Design review of a nanobody against an SCP domain-containing protein

The starting design was a 115-residue nanobody (VHH) that sat with its CDR2 and CDR3 loops against a mostly helical face of an SCP domain-containing protein from flowering plants (Mesangiospermae). Nothing was tested at the bench; every structure and every effect on binding was a model's prediction.

Target sequence: MACVLVLAAAGVGRAQYSPQDYLDAHNEARAQVGVGSMEWDDTDRDCQLVHSEGEYGENLCKGPQGTAADAVELWVSENQYYDYNSNSCEEGRECGHYTQVVWRNSVKLGCARVTCNTGDVLITCNYSPPGNYGDERPY

Starting design: QLQLVESGGGLVQAGGSMRLSCAASRNILDYSMGWHRQAPGKQRELVAKIIGTYIRYADSVKGRFTISRDNTKNTVYLQMNSLKVEDTAVYYCAATNFYTFDEYWGQGTQVTVSS

Numbering runs sequentially along each chain and follows no antibody scheme. In the binder's CDR2, K49 formed a salt bridge with target E73, and I51 lay against target E73, V76 and S77. Binder T53 hydrogen-bonded to target N79, while binder Y54, I55 and R56 met the target helix bearing E28, A29 and Q32. In CDR3, F98 and Y99 gathered around target L74, and binder F101 reached target Q65, G66 and D70. Each variant made one swap in the incumbent, the best binder up to that point.

Y54M probably left the binder holding the target more tightly, going by the prediction. The tyrosine had hydrogen-bonded to target E28 and rested on E28, A29, Q32 and V76. Methionine gave up the hydrogen bond but stayed against A29, Q32 and V76, which suggested that a flexible nonpolar chain suited this patch better than a rigid ring. This variant became the incumbent.

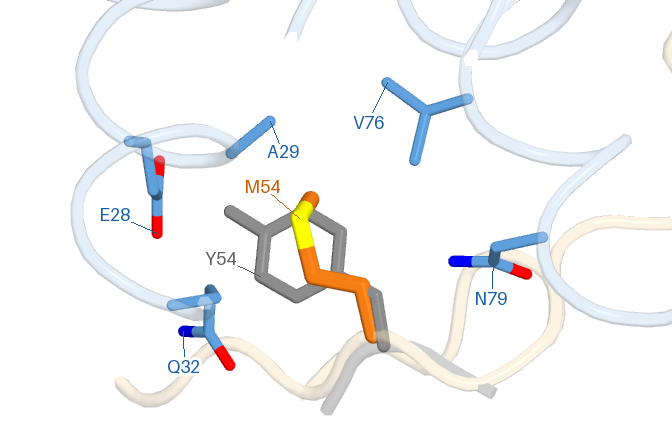
Y54M beside target E28, A29, Q32 and V76, with the old side chain in gray, the new one in orange and target residues in blue. Each close-up shows one of several predicted models, with close polar atoms joined by dashes; the discussion ignores those that don't recur across predictions.

The binder with T53I was a weaker predicted hit than the incumbent. Isoleucine kept the backbone hydrogen bond to target N79 and the contact with N79 and Q80, but it had no hydroxyl to make threonine's side-chain bond to N79. That bond was the likely difference, and T53 stayed.

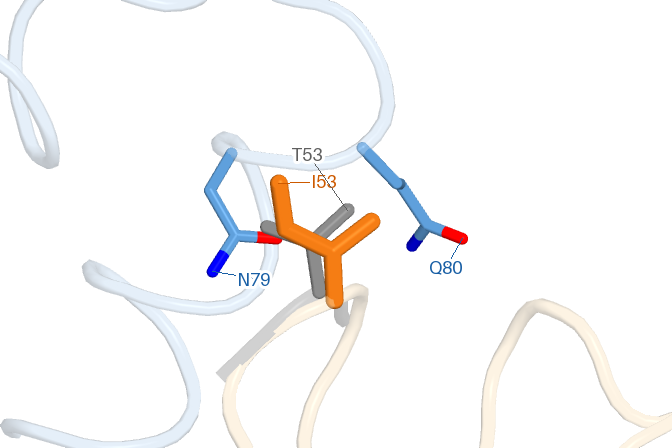
T53I beside target N79 and Q80.

Once T96K was in place, the binder was predicted to bind more tightly. Threonine at this CDR3 position had only grazed target D70, whereas lysine had the length and positive charge to form a salt bridge with it. Elsewhere, binder M54 gained contact with target E28 and binder R69 bonded to target Q80, while binder I51 lost a backbone bond to target N79. The salt bridge was the most direct explanation, and K96 was carried forward with M54.

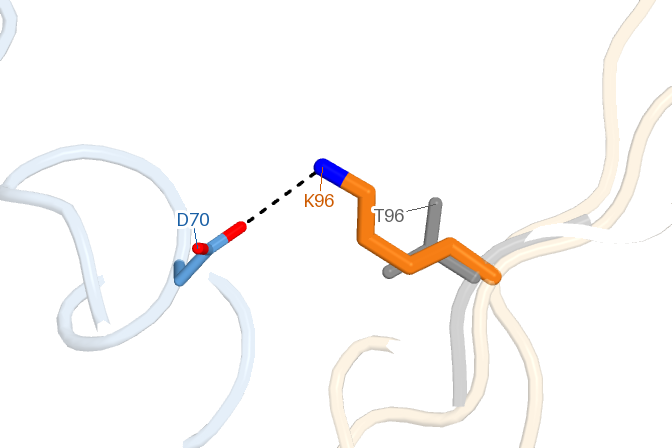
T96K beside target D70.

F98W amounted to a large downgrade in predicted binding. Phenylalanine had lain across target E73, L74 and S77; tryptophan kept L74 and S77 but traded E73 for Q80. Among other shifts, binder L29 lost its backbone bond to target Q80. The larger ring may have unsettled the fit more than new polar contacts elsewhere could repay, and it was dropped.

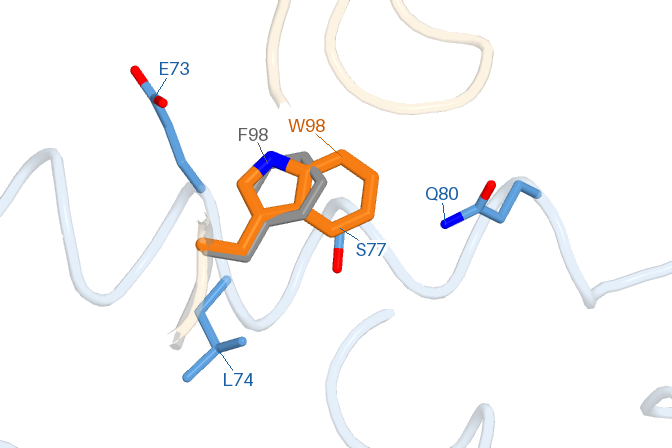
F98W among target E73, L74, S77 and Q80.

The binder with I51G was expected to bind far less avidly than the incumbent. Isoleucine had covered target E73 and V76, while glycine scarcely reached E73. Binder T53 and M54 also lost packing, so I51 seemed both to fill space at the interface and to brace CDR2. It was retained.

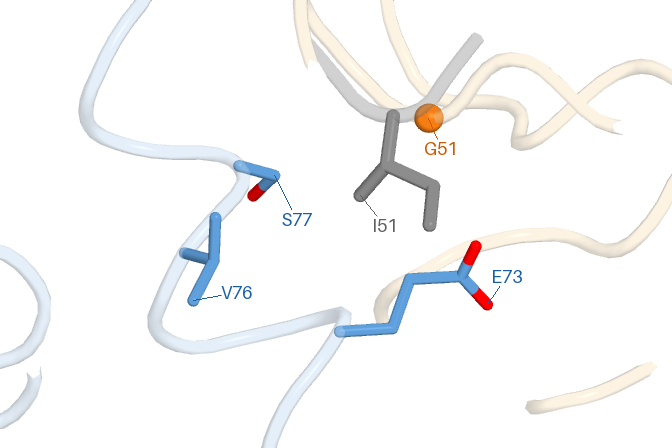
I51G near target E73, V76 and S77.

K49V probably loosened binding, as modelled. The lysine's salt bridge with target E73 disappeared, and the short, neutral valine found no lasting contact. Binder K96 picked up a bridge to E73, but this apparently did not make up the loss. K49 stayed.

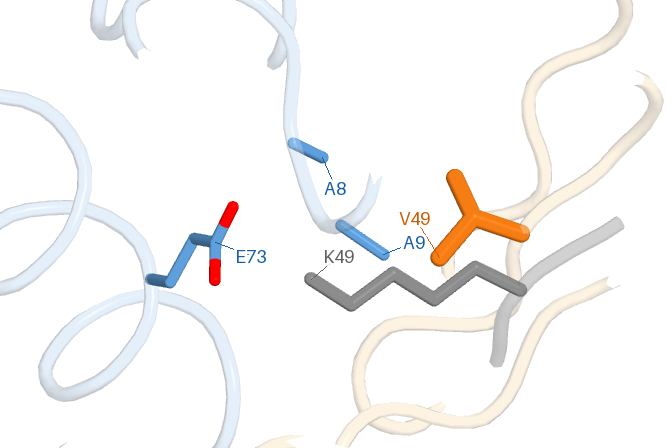
K49V with target A8, A9 and E73.

The M54G variant came out as a weaker computed hit than the incumbent. Methionine had spanned target E28, A29, Q32 and V76, whereas glycine only brushed Q32 and N79. Binder R56 also lost a salt bridge with target E73. The methionine therefore appeared to contribute packing of its own, beyond simply replacing the tyrosine, and it was kept.

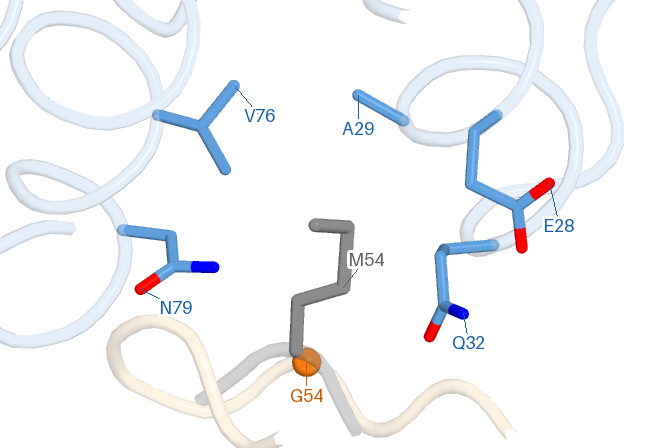
M54G among target E28, A29, Q32, V76 and N79.

With L29I introduced in CDR1, the binder was predicted to bind about as before. Both residues hydrogen-bonded to target Q80 through the backbone, which needs no particular side chain. Isoleucine added contact with target Y81, and binder R69 lost its bond to Q80. The incumbent kept L29.

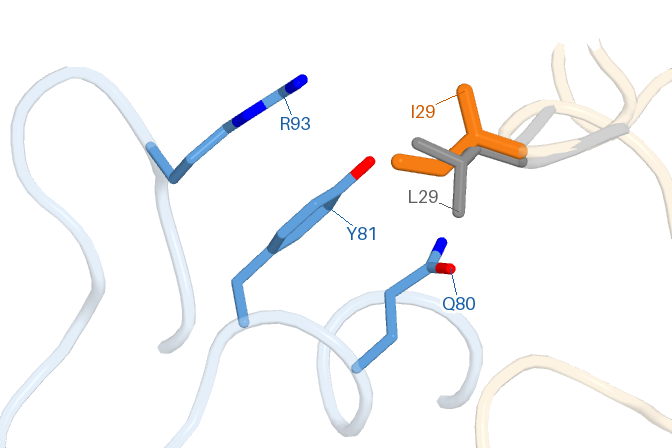
L29I near target Q80, Y81 and R93.

F98E was a downgrade to modelled binding. In place of the ring's packing against target E73, L74 and S77, glutamate made only glancing contact with L74, S77 and Q80. A carboxylate was plausibly a poor partner for a leucine with an acidic neighbour, and the swap was set aside.

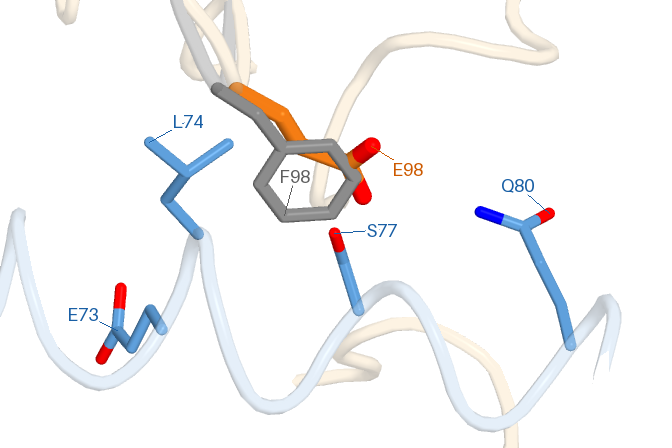
F98E among target E73, L74, S77 and Q80.

The binder carrying K96M was predicted to bind much less avidly than the incumbent. Methionine still reached target D70 but could not form the salt bridge, and binder R56 lost its bridge to target E73 as well. Since methionine is close to lysine in length, the result pointed to charge as the useful property here. K96 remained.

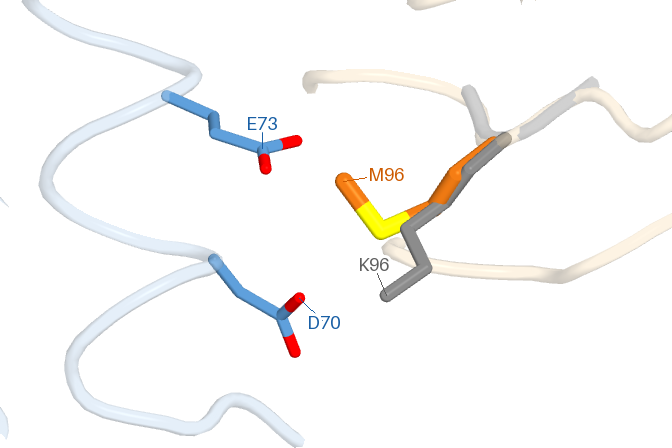
K96M beside target D70 and E73.

In the prediction, M54V left the binder gripping the target far less tightly. Valine kept contact with target Q32 and V76 but fell short of E28 and A29, which methionine had covered. Alongside the tyrosine and glycine results, this suggested that the site needed reach and flexibility as well as nonpolar character. The contacts did not show why valine cost more than glycine. M54 stayed.

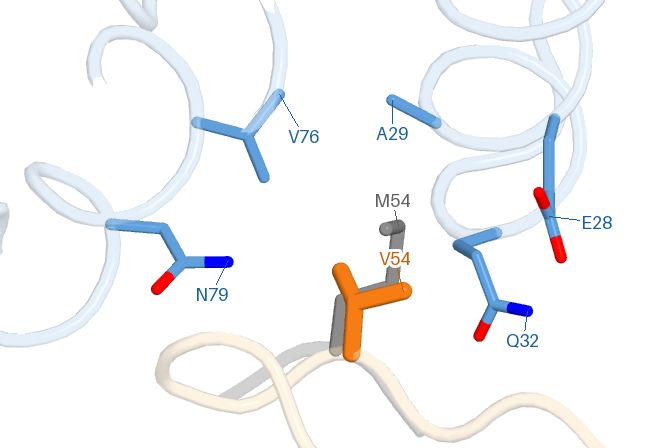
M54V among target E28, A29, Q32 and V76.

The binder with S32T ranked as a weaker predicted hit than the incumbent. This CDR1 serine had hardly met target E73, and threonine made a hydrogen bond to it. However, binder R56 lost its salt bridge to E73 and binder F98 lost its contact there, although binder K96 gained a bridge. The new bond may have displaced more useful interactions around that glutamate, and S32 was kept.

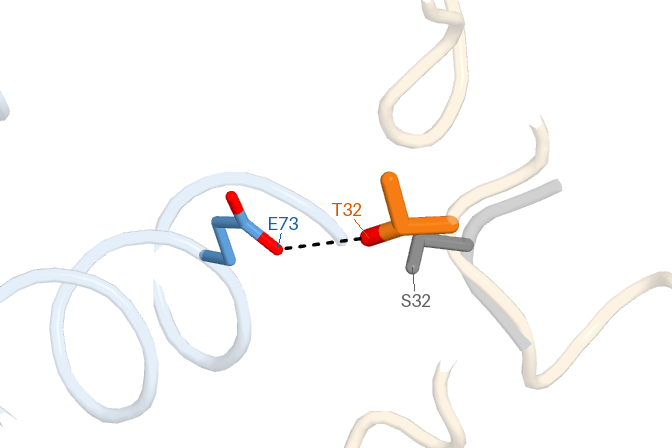
S32T beside target E73.

Once F101L was made, the binder was computed to bind more tightly. In the incumbent, this CDR3 phenylalanine had rested on target loop residues G63, P64 and G66 and on the helical D70. Leucine touched only P64 and D70, and binder I51 shifted its contact from target V76 to S77. A smaller side chain may have seated more easily between loop and helix, though the contacts alone did not explain the gain. L101 joined M54 and K96 in the incumbent.

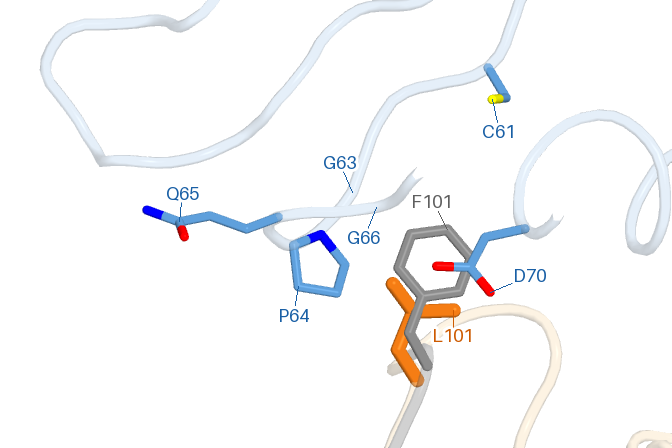
F101L near target G63, P64, Q65, G66 and D70.

G52T counted as a severe downgrade to predicted binding. Glycine had only skimmed target S77, N79 and Q80, while threonine pressed against S77 and Q80 and hydrogen-bonded to N79. The neighbouring binder T53, however, lost its backbone bond and packing with N79. The added side chain seemed to push CDR2 out of position, and glycine was retained.

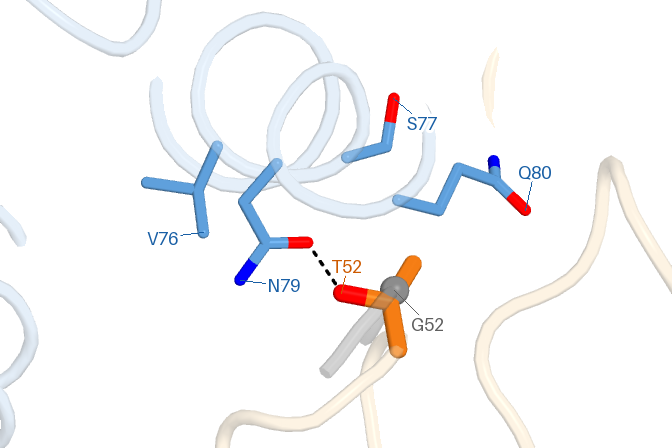
G52T among target V76, S77, N79 and Q80.

The binder with F98H was expected to bind less avidly than the incumbent. Histidine held on to target L74 and S77 but lost phenylalanine's contact with E73. Its smaller, more polar ring probably covered this stretch of helix less well, and the swap was not kept.

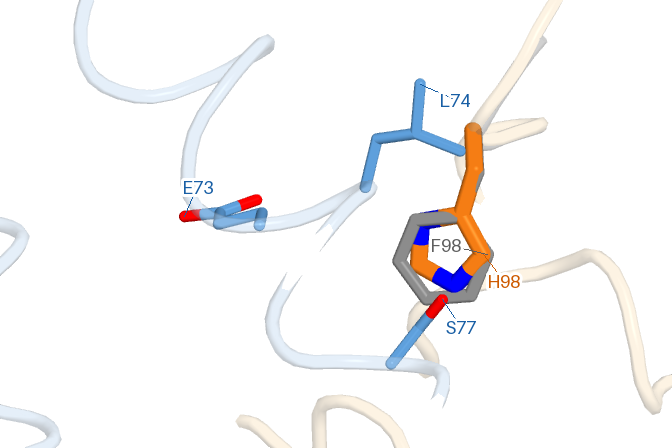
F98H beside target E73, L74 and S77.

F98V probably left binding much weaker, according to the model. Valine likewise touched target L74 and S77 without reaching E73, and binder T53 lost its packing against target N79 and Q80. With larger, smaller and charged replacements all falling behind, phenylalanine looked like the closest match in size and character. It stayed.

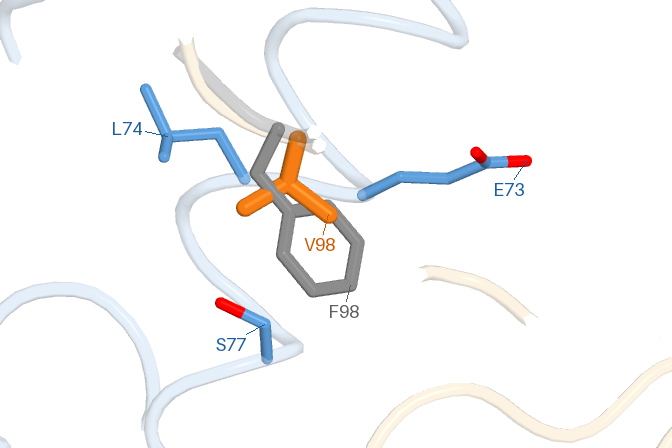
F98V beside target E73, L74 and S77.

The I55Q variant was a predicted hit comparable to the incumbent. Both residues bonded to target Q32 through the backbone, which likely explained why a polar side chain made so little difference at this CDR2 position. The incumbent kept I55.

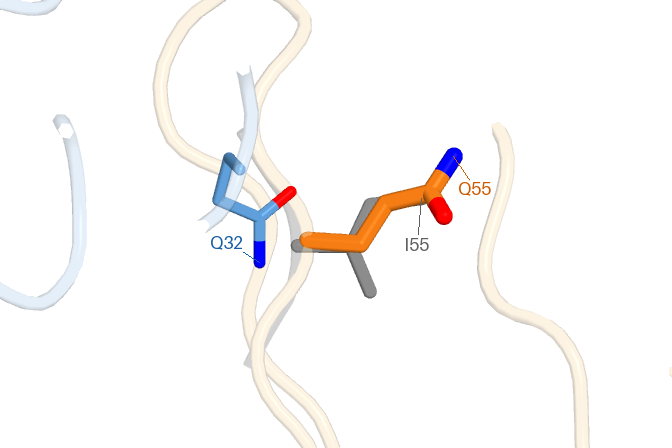
I55Q beside target Q32.

When L29I was made again, now alongside L101, predicted binding stayed about level with the incumbent. The backbone bond to target Q80 persisted, and isoleucine again added contact with target Y81 to no evident benefit. The swap was not carried forward.

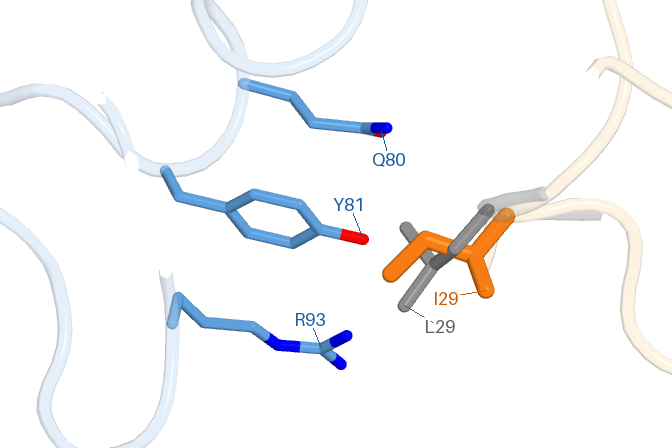
L29I with target Q80, Y81 and R93.

The best design overall combined Y54M, T96K and F101L. It was predicted to bind far better than the start, and its interface was modelled with confidence.

Final design: QLQLVESGGGLVQAGGSMRLSCAASRNILDYSMGWHRQAPGKQRELVAKIIGTMIRYADSVKGRFTISRDNTKNTVYLQMNSLKVEDTAVYYCAAKNFYTLDEYWGQGTQVTVSS

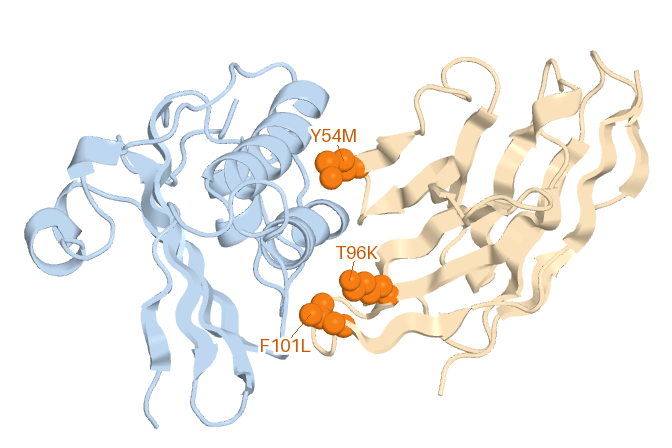
The whole final complex, with the target in pale blue, the binder in pale orange and the side chains that differ from the start as orange spheres.

The predictions favored a binder that met this target's acidic residues with positive charge: binder K49 against target E73, and binder K96 against target D70. Neutral side chains did worse at both positions. Binder R56 also bridged to target E28 and E73, though it was never varied.

Around those charges, the predictions favored nonpolar side chains of particular sizes. These were isoleucine at binder position 51 against the target's E73 helix, a long, flexible methionine at 54 across target E28, A29, Q32 and V76, phenylalanine at 98 over target E73, L74 and S77, and leucine in preference to phenylalanine at 101, by target P64 and D70. Target N79 was best served by glycine at binder position 52 followed by the hydroxyl of T53. Binder positions 29 and 55 bonded through the backbone and tolerated the swaps tried.

By the same predictions, the changes to avoid in the binder were shortening 51 or 54, adding bulk at 32 or 52, removing the hydroxyl at 53 and replacing F98. A new hydrogen bond at the swapped position was no assurance of better predicted binding when other binder residues lost their own contacts in exchange.